# Side-chain swaps in an antibody against a putative exported Burkholderia protein

This site on a putative exported protein from Burkholderia poses a mixed chemical problem. Acidic and hydrophobic side chains sit together on short helices, beside loops with exposed backbone. A binder must cover the nonpolar surface without burying polar groups unpartnered.

Target sequence: MAKLAATVAGMHVIVAMTGKTAEVEITVYPVGQPQRRQPAVVKVQEYLDAGVSVEMILQHAMHLASTTVRTVAARHSVSALPEST

Starting antibody Fv, heavy and light variable domains: VH: QVQLVQSGGEVKKPGASVKVSCKASGYTFTIRNISWVRQAPGQGLEWMGWIFLKFDATKYAQKVQGRVSMTIDTHTSTANMELRSLRSDDTAVYYCAKLFRIIGSSGTYKYGLVWGQGTTVTVSS VL: DVVMTQSPLSLPVTLGQPASISCRSSQSLLNEFGDNYLSWFQQRPGQSPRRLIYKASNRDSGVPDRFSGSGSGTDFTLKISRVEAEDVGVYYCMQNHDNTATFGGGTKVEIK

Co-folded model of the target and the binder:
């Protein structure tokens, strides 16, 4: 099963093809925690049939997921200041 | 009905550029990807490239790499292919083509490929 | 570069008889899902091309049952179970496996 995995801003990001279906599963969860979230699922049959490689599809899915994670992390970093005062 | 309507034929001199347009019309139809194929007189089909907006990606055949640009204007549902530094062996009919999905009677999907009518580009001195 | 080789280059046929066209790829067209990214196209005289088969064996919408595709990896076949007059034209295989596409050289089908 083709997949890519990365750690982005304290999160595990996994993008994987779903075996015999033309779908990409995108899983994001915090480093050091078990995976508890439902993966997001994206249909990609149209792109495969147009000749886009599995590798390009997964690289693109990883790029979008990582960008989203960084954007969310940047917002949380600003708002996650200690409240000890 | 989904249709792809291409721009009219053109006669060009070597060294010039040509832009072939391909406009989608029909029911609620917006194009975000297109493939381009050409056919020289009396010869076979030659893939030129594709553009896929979702992937922010274009891919071109090696023979035309560096001389071709492909764009899509989603507002007008129009794809454009520009070929620069024309040579006599660029004389051909240029086709655009798009994959579309048809929902079958059993709720399954089938696929079709819609072709434009072709645009003849003649490059002569 | 993927090279696609068709045979025969010219195929005279008798109406009502079967016909078979071969296509060979220089590289495997099989992806990770077991799909072969090989398509067959028909071009009748004076017309735009028409896709008949995608992913080696799937008929496109509106394509008659007499057309069938088979094969895997590097060797593929298009069959016409019973040739009709409207089947005259040039047939092309095409790979679109890895961000590129390559057509075969074509097979001209003619009535004897």
């Amino acid at each position: 099963m083709a997949k890519l995995a990365a750690t982005v801003a304290g999160m595990h990001v996994i993008v994987a093809m779903t075996g015999k279906t033309a779908e990409v599963e995108i899983t994001v969860y915090p480093v050091g925690q078990p995976q508890r979230r439902q993966p997001a699922v994206v249909k990609v049959q149209e792109y495969l049939d147009a000749g886009v490689s599995v590798e390009m599809i997964l690289q693109h899915a990883m790029h979008l997921a990582s960008t989203t994670v960084r954007t969310v992390a940047a917002r949380h970093s600003v708002s996650a200041l200690p409240e000890s005062t | 009905q989904v249709q792809l309507v291409q721009s009219g034929g053109e006669v060009k001199k070597p060294g010039a550029s040509v832009k072939v347009s391909c406009k989608a019309s029909g029911y609620t139809f917006t194009i975000r990807n297109i493939s381009w194929v050409r056919q020289a007189p009396g010869q076979g089909l030659e893939w030129m490239g594709w553009i896929f907006l979702k992937f922010d990606a274009t891919k071109y055949a090696q023979k035309v790499q560096g001389r071709v640009s492909m764009t899509i204007d989603t507002h007008t549902s129009t794809a454009n292919m520009e070929l620069r530094s024309l040579r006599s062996d660029d004389t051909a009919v240029y086709y655009c083509a798009k994959l579309f999905r048809i929902i079958g009677s059993s709720g399954t999907y089938k696929y079709g490929l819609v072709w434009g009518q072709g645009t003849t580009v003649t490059v002569s001195s | 570069d993927v090279v696609m080789t068709q045979s025969p280059l010219s195929l005279p046929v008798t109406l009502g008889q079967p016909a078979s066209i071969s296509c060979r790829s220089s590289q495997s067209l099989l992806n990770e899902f077991g799909d072969n990214y090989l398509s067959w196209f028909q071009q009748r005289p004076g017309q735009s091309p028409r896709r008949l088969i995608y992913k080696a064996s799937n008929r496109d919408s509106g394509v008659p049952d007499r057309f069938s595709g088979s094969g895997s990896g590097t060797d593929f076949t298009l069959k016409i179970s019973r040739v009709e007059a409207e089947d005259v034209g040039v047939y092309y295989c095409m790979q679109n496996h890895d961000n590129t596409a390559t057509f075969g050289g074509g097979t001209k089908v003619e009535i004897k």

Numbering is sequential along each chain. Binder residues are marked heavy or light, and unmarked residues are the target's. However plausible, all structures and binding effects here are computed, not measured.

In the starting model, heavy CDR-H2 lies against Tyr47, Val52, Met56, Ile57 and His60. Light Tyr37 and light Lys55 engage Asp49, while light Asn99 hydrogen-bonds to Gly51 and Ser53.

## Trial 1: heavy p.Lys54Ile, p.Leu99Arg, p.Ile103Ser; light p.Phe33Tyr

Relative to the starting design, these four swaps strengthen the predicted association and are carried forward. Heavy Ile54 in CDR-H2 still meets Tyr47, and its backbone hydrogen bond moves there from His60. Heavy Arg99 in CDR-H3 loses Glu46 but stays beside Asp49, where positive charge may help. Heavy position 103 remains without stable contact, and light Tyr33 in CDR-L1 leaves Met17 and only grazes Val54. No swap can be credited individually.

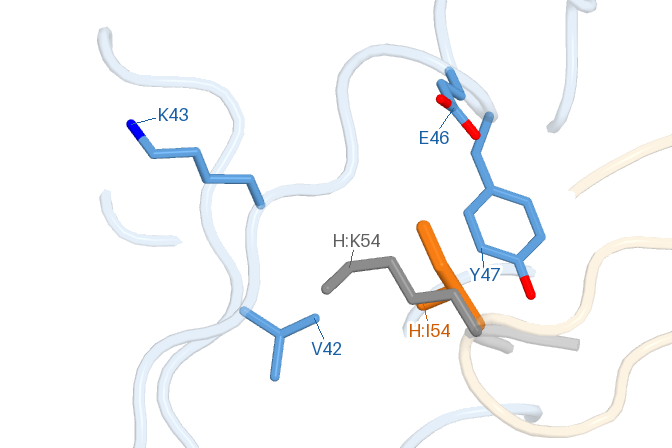
Heavy p.Lys54Ile near Val42, Lys43, Glu46 and Tyr47, with the old side chain gray, the new one orange and target residues blue. Only one of the repeated predictions is pictured each time, with dashes for its possible hydrogen bonds; a bond that most other predictions lack is treated as absent in the text.

## Trial 2: heavy p.Phe55Ile

Consider heavy p.Phe55Ile, which is predicted to hurt binding greatly and is dropped. The ring of heavy Phe55 in CDR-H2 contacts Val42, Val44, Tyr47, His60, Ala61 and Leu64, whereas the variant cannot be placed reliably. A shorter, branched side chain may cover this patch poorly.

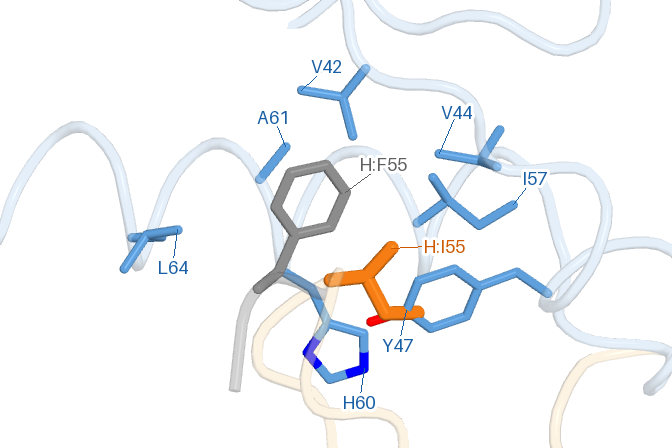
Heavy p.Phe55Ile overlaid on the earlier pose, near Val42, Val44, Tyr47 and His60.

## Trial 3: heavy p.Ala57Leu; light p.Tyr33Phe, p.Asn96Met, p.Asn99Ser

With these four swaps, predicted affinity appears far lower than that of the best design so far, and none is kept. No dependable pose emerges. Beforehand, heavy Ala57 touches Tyr47 and His60, light Tyr33 grazes Val54, and light Asn96 and light Asn99 in CDR-L3 hydrogen-bond to Ala50 and Ser53, respectively. Crowding or lost amide bonds could be responsible.

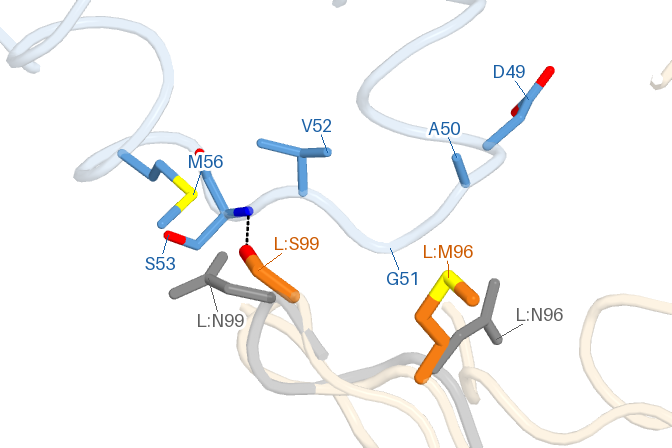
Light p.Asn99Ser and p.Asn96Met beside the target stretch from Asp49 to Ser53.

## Trial 4: heavy p.Phe55Arg

The heavy p.Phe55Arg variant is computed to bind about as strongly as the best design so far, and is not adopted. Arginine keeps none of the ring's contacts, but the pose shifts: heavy Phe52 gains Val52 and Met56, while heavy Asn33 loses its bond to Glu46. The rearrangement may compensate, so the ring is not indispensable at this stage.

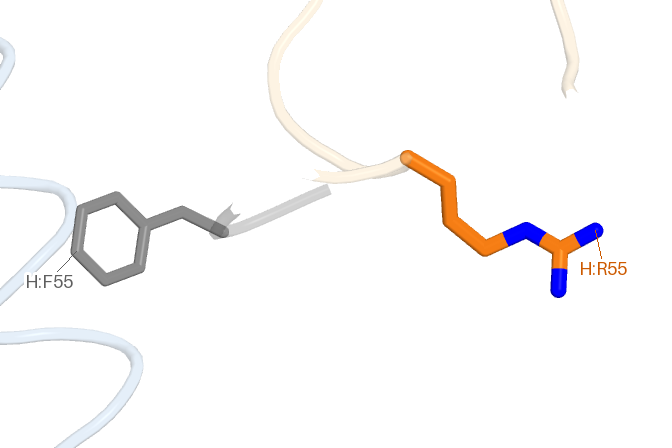
Heavy p.Phe55Arg, with no target residue close enough to be drawn.

## Trial 5: light p.Asp35Asn

Relative to the best design so far, light p.Asp35Asn strengthens the modelled association and is retained. This CDR-L1 position goes from no stable contact to brushing Gln45. The pose shifts, bringing heavy Trp50 to Met56 and restoring the backbone bond from heavy Ile54 to His60. Removing negative charge opposite a site bearing Glu46 and Asp49 plausibly matters more than the faint new contact.

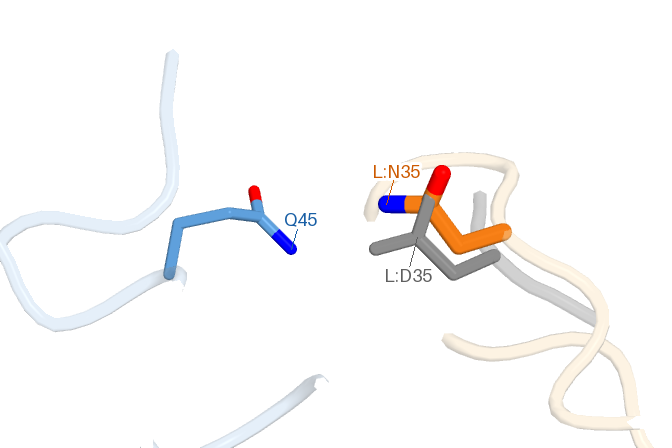
Light p.Asp35Asn beside Gln45, with the old binder overlaid on the new pose.

## Trial 6: heavy p.Arg99Leu; light p.Tyr33Phe

Next come heavy p.Arg99Leu and light p.Tyr33Phe, which sharply hurt predicted binding and are discarded. These reversions leave the pose uncertain. In the best design so far, heavy Arg99 meets Asp49 and Ala50, while light Tyr33 now rests against Met17, Lys20, Thr21, Ala22 and Leu48 and hydrogen-bonds to the Thr18 backbone. Losing the charge, the hydroxyl or both may explain the decline.

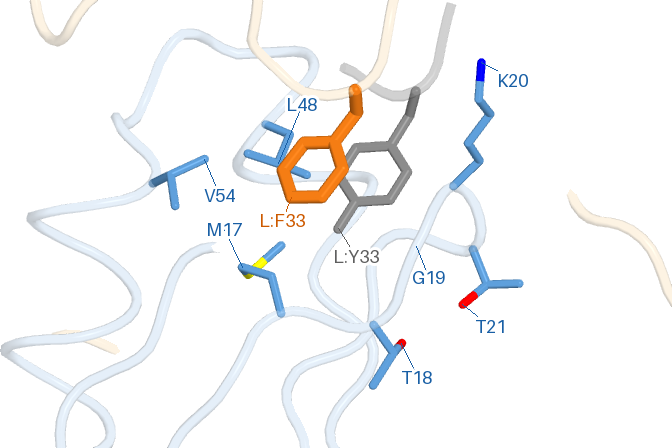
Light p.Tyr33Phe near target residues Met17 to Thr21, Leu48 and Val54.

## Trial 7: heavy p.Ala57Arg; light p.Tyr33Leu

This pair's computed affinity seems much lower than that of the best design so far, so it is set aside. Heavy Arg57 only skims Met56, which alanine contacts well. Light Leu33 touches Met17 and Val54 but gives up the Thr18 bond and the neighboring loop, probably lacking tyrosine's reach and hydroxyl. Light Tyr37 also loses its bonds to Gln45 and Asp49. A new salt bridge from heavy Lys98 to Glu46 apparently cannot compensate.

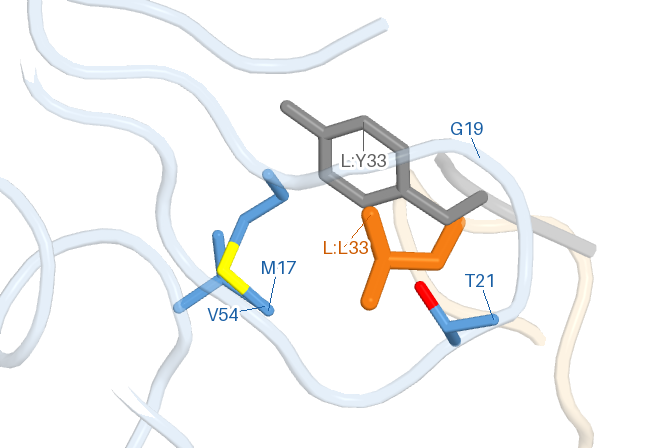
Light p.Tyr33Leu near Met17, Gly19, Thr21 and Val54.

## Trial 8: heavy p.Phe52Leu; light p.Asn96Leu

Carrying both leucines, the binder is expected to bind more weakly than the best design so far, and neither is kept. Heavy position 52 in CDR-H2 loses Ala50 and nearly all contact with Val52. Light position 96 trades a hydrogen bond to the Asp49 backbone for contact with Gly51. Looser packing and an unpartnered backbone group could each contribute.

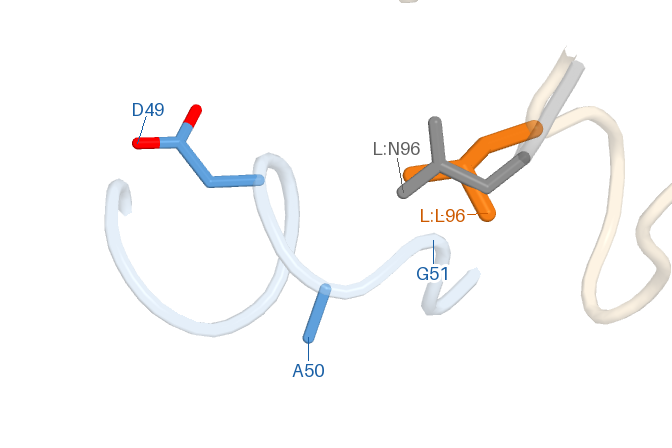
Light p.Asn96Leu beside Asp49, Ala50 and Gly51.

## Trial 9: heavy p.Ile54Thr, p.Phe55Tyr; light p.Tyr37Thr, p.Asn99Arg

Against the best design so far, these swaps greatly weaken the predicted association and are dropped. No trustworthy pose results. The heavy swaps add hydroxyls where nonpolar side chains meet Tyr47, with heavy Phe55 now also covering Val52, Met56, Ile57 and His60. The light swaps replace the partners of Gln45 and Asp49, and of Gly51 and Ser53. Their separate effects are unresolved.

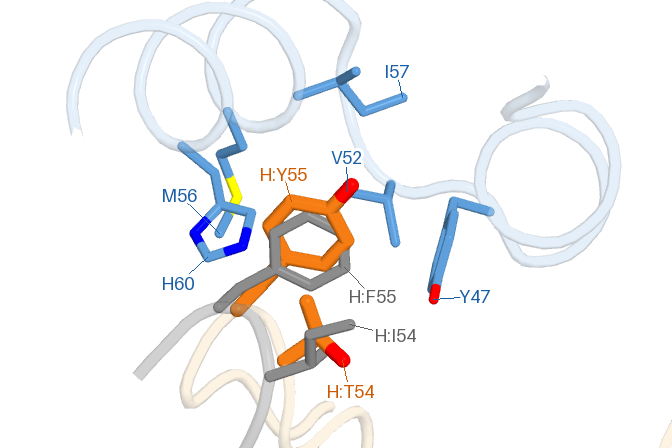
Heavy p.Phe55Tyr and p.Ile54Thr near Tyr47, Val52, Met56, Ile57 and His60.

## Trial 10: heavy p.Phe55Tyr; light p.Lys55Asn

Turning to heavy p.Phe55Tyr with light p.Lys55Asn, the pair badly hurts modelled binding and is not retained. Heavy Tyr55 preserves the ring's contacts, but light Asn55 in CDR-L2 forfeits lysine's salt bridge to Asp49. Light Tyr33 also loses Thr21, Ala22 and its Thr18 bond. The missing charge pair is a likely cause, although a cost from the added hydroxyl cannot be excluded.

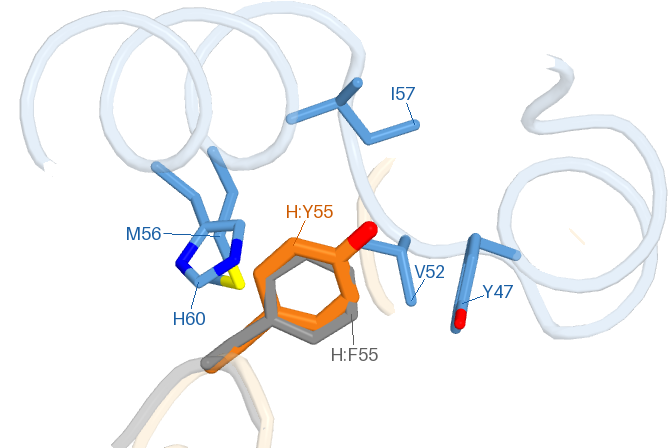
Heavy p.Phe55Tyr among Tyr47, Val52, Met56, Ile57 and His60.

## Trial 11: heavy p.Phe55Gln, p.Tyr111Arg; light p.Asp98Ser, p.Asn99Arg

Predicted affinity with these four swaps appears far below that of the best design so far, which stands. The variant has no credible placement. Heavy Tyr111 in CDR-H3 and light Asp98 in CDR-L3 make only marginal contacts beforehand. Suspicion therefore falls more on polar glutamine at the hydrophobic patch and bulky arginine at Gly51 and Ser53, though neither is isolated.

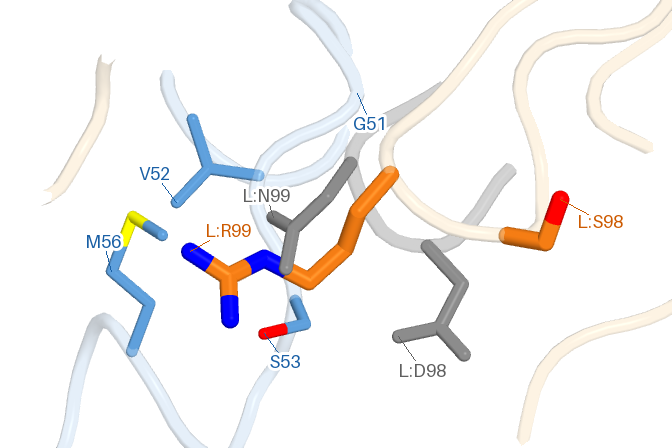
Light p.Asn99Arg and p.Asp98Ser overlaid on the earlier pose, near Gly51, Val52, Ser53 and Met56.

## Trial 12: heavy p.Phe52Met; light p.Asn31His

This double variant is predicted to bind more strongly than the best design so far, and takes its place. Heavy Met52 keeps Val52 but loses Ala50, and light His31 in CDR-L1 gives up a faint contact with Leu48. The gains lie elsewhere: light Glu32 reaches Val54, light Asp98 forms a backbone bond with Gly51, and light Asn96 switches its bond from Asp49 to Ala50. Flexible methionine may let the loops settle, but neither swap is tested alone.

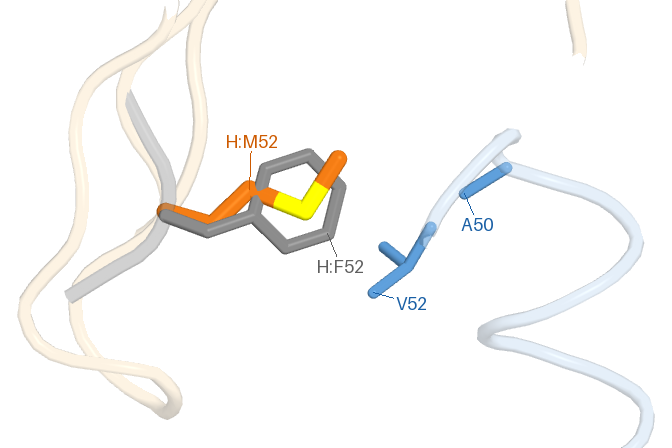
Heavy p.Phe52Met beside Ala50 and Val52.

## Trial 13: light p.Asn99Asp

Compared with the best design so far, light p.Asn99Asp weakens the computed association and is discarded. Aspartate preserves the contacts with Gly51 and Ser53, yet light Asp98 loses its Gly51 bond and light Tyr33 its bond to the Thr21 backbone. Since shape changes little, the likely cost is negative charge next to light Asp98 and facing an acidic site.

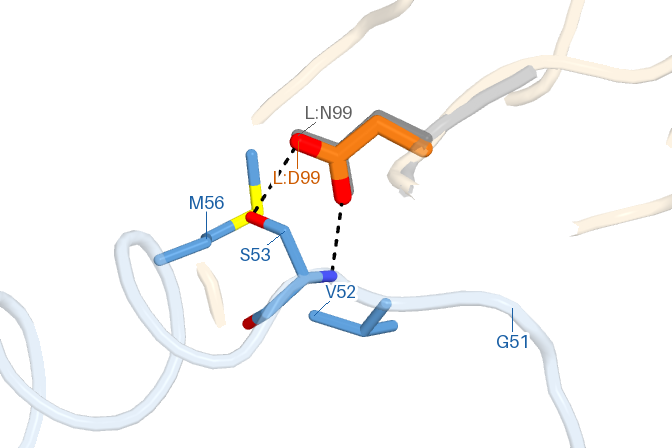
Light p.Asn99Asp beside Gly51, Val52, Ser53 and Met56.

## Trial 14: light p.His97Asn

Consider light p.His97Asn, which leaves predicted binding essentially unchanged and is not adopted. Both residues at this CDR-L3 position merely brush Gly51, suggesting a peripheral role. A few contacts change elsewhere, including loss of the bond from light Tyr33 to Thr18, without evident net effect.

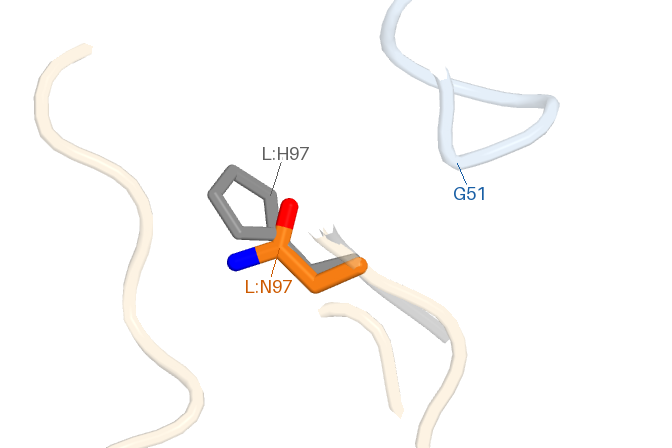
Light p.His97Asn beside Gly51.

## Trial 15: light p.Glu32Asp, p.Asn99His

The modelled affinity of this pair seems far lower than that of the best design so far, and both swaps are dropped. The pose cannot be assigned reliably. Aspartate may be too short to reach Val54 as light Glu32 does, and a histidine ring may disturb the bonds that light Asn99 makes to Gly51 and Ser53.

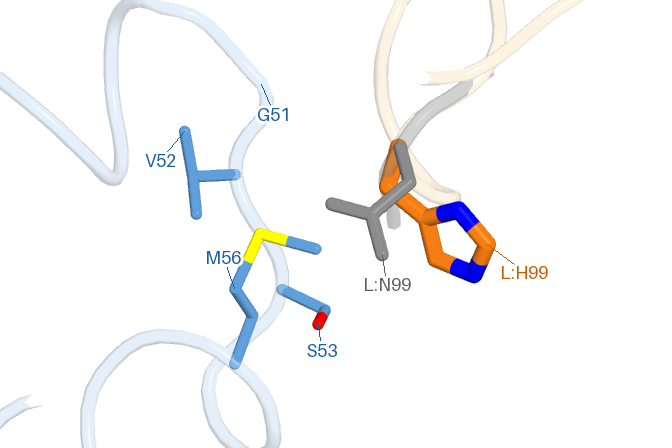
Light p.Asn99His overlaid on the earlier pose, near Gly51, Val52, Ser53 and Met56.

## Trial 16: heavy p.Phe55Tyr, p.Tyr111Trp; light p.Tyr37Phe, p.Asn96Glu

With these four swaps, the binder is expected to bind much more weakly than the best design so far, and none is kept. No convincing pose is found. Heavy Tyr111 now hydrogen-bonds to Asp49, as does light Tyr37, and both lose their hydroxyls. Light Glu96 puts an acid where an amide bonds to the Ala50 backbone, and heavy Tyr55 adds polarity at the hydrophobic patch. Any of these could contribute.

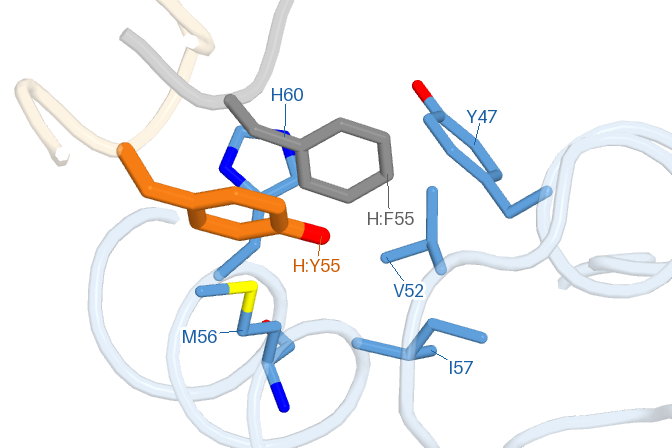
Heavy p.Phe55Tyr near Tyr47, Val52, Met56, Ile57 and His60.

## Trial 17: heavy p.Phe55Trp

Relative to the best design so far, heavy p.Phe55Trp greatly weakens the predicted association and is not retained. The larger ring keeps Tyr47, Ile57 and His60 but loses Val52 and Met56. Light Glu32 also leaves Val54, and light Tyr33 loses Lys20 and its Thr18 bond, suggesting that a poor local fit unsettles the wider interface.

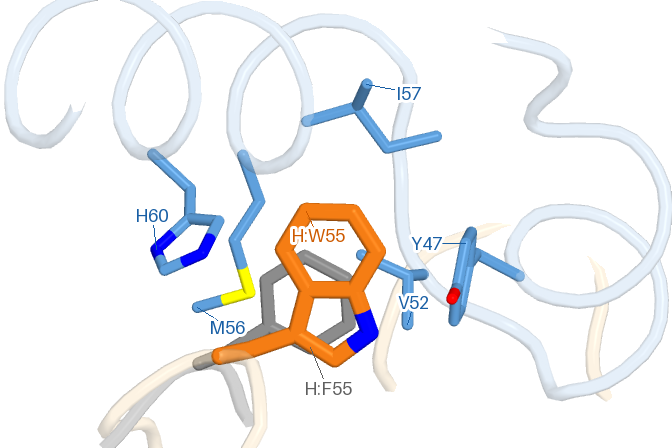
Heavy p.Phe55Trp among Tyr47, Val52, Met56, Ile57 and His60.

## The resulting design

The overall best design comes from trial 12. It carries heavy p.Phe52Met, p.Lys54Ile, p.Leu99Arg and p.Ile103Ser with light p.Asn31His, p.Phe33Tyr and p.Asp35Asn. Its predicted binding is far stronger than the starting design's, although the interface is modelled with only moderate confidence.

Final sequence: VH: QVQLVQSGGEVKKPGASVKVSCKASGYTFTIRNISWVRQAPGQGLEWMGWIMLIFDATKYAQKVQGRVSMTIDTHTSTANMELRSLRSDDTAVYYCAKRFRISGSSGTYKYGLVWGQGTTVTVSS VL: DVVMTQSPLSLPVTLGQPASISCRSSQSLLHEYGNNYLSWFQQRPGQSPRRLIYKASNRDSGVPDRFSGSGSGTDFTLKISRVEAEDVGVYYCMQNHDNTATFGGGTKVEIK

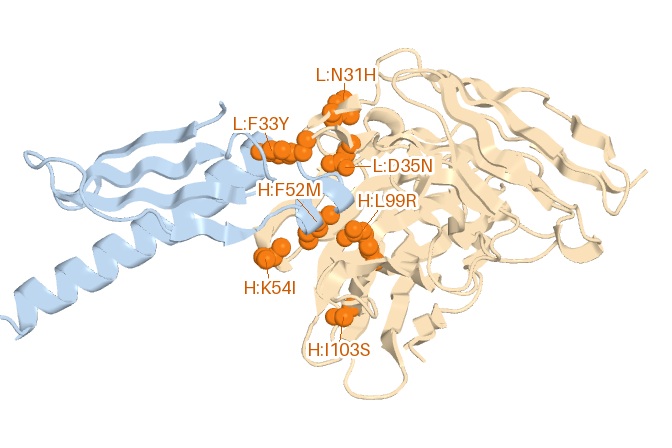
The whole final complex, with the target pale blue, the binder pale orange and side chains that differ from the start as orange spheres.

## What the target wants from a binder

The predictions favor phenylalanine at heavy position 55, covering Tyr47, Val52, Met56, Ile57 and His60, flanked by nonpolar heavy Met52, heavy Ile54 and small heavy Ala57. Isoleucine and tryptophan fare poorly in the ring's place, and arginine only breaks even, in a shifted pose.

At the target's acids, they favor positive charges and hydrogen-bond donors. Light Lys55, light Tyr37 and heavy Tyr111 engage Asp49, heavy Arg101 pairs with Glu46, and heavy Arg99 sits nearby at Ala50. For exposed backbone, they favor tyrosine at light position 33, bonding to Thr18 and Thr21, and neutral amides at light positions 96 and 99, along Ala50 to Ser53. Many of these preferences rest on modelled contacts and combined swaps.

Single swaps argue most directly against negative charge at light positions 35 and 99. The predictions also discourage stripping Asp49 of its partners or placing bulky side chains against the Gly51 to Ser53 loop.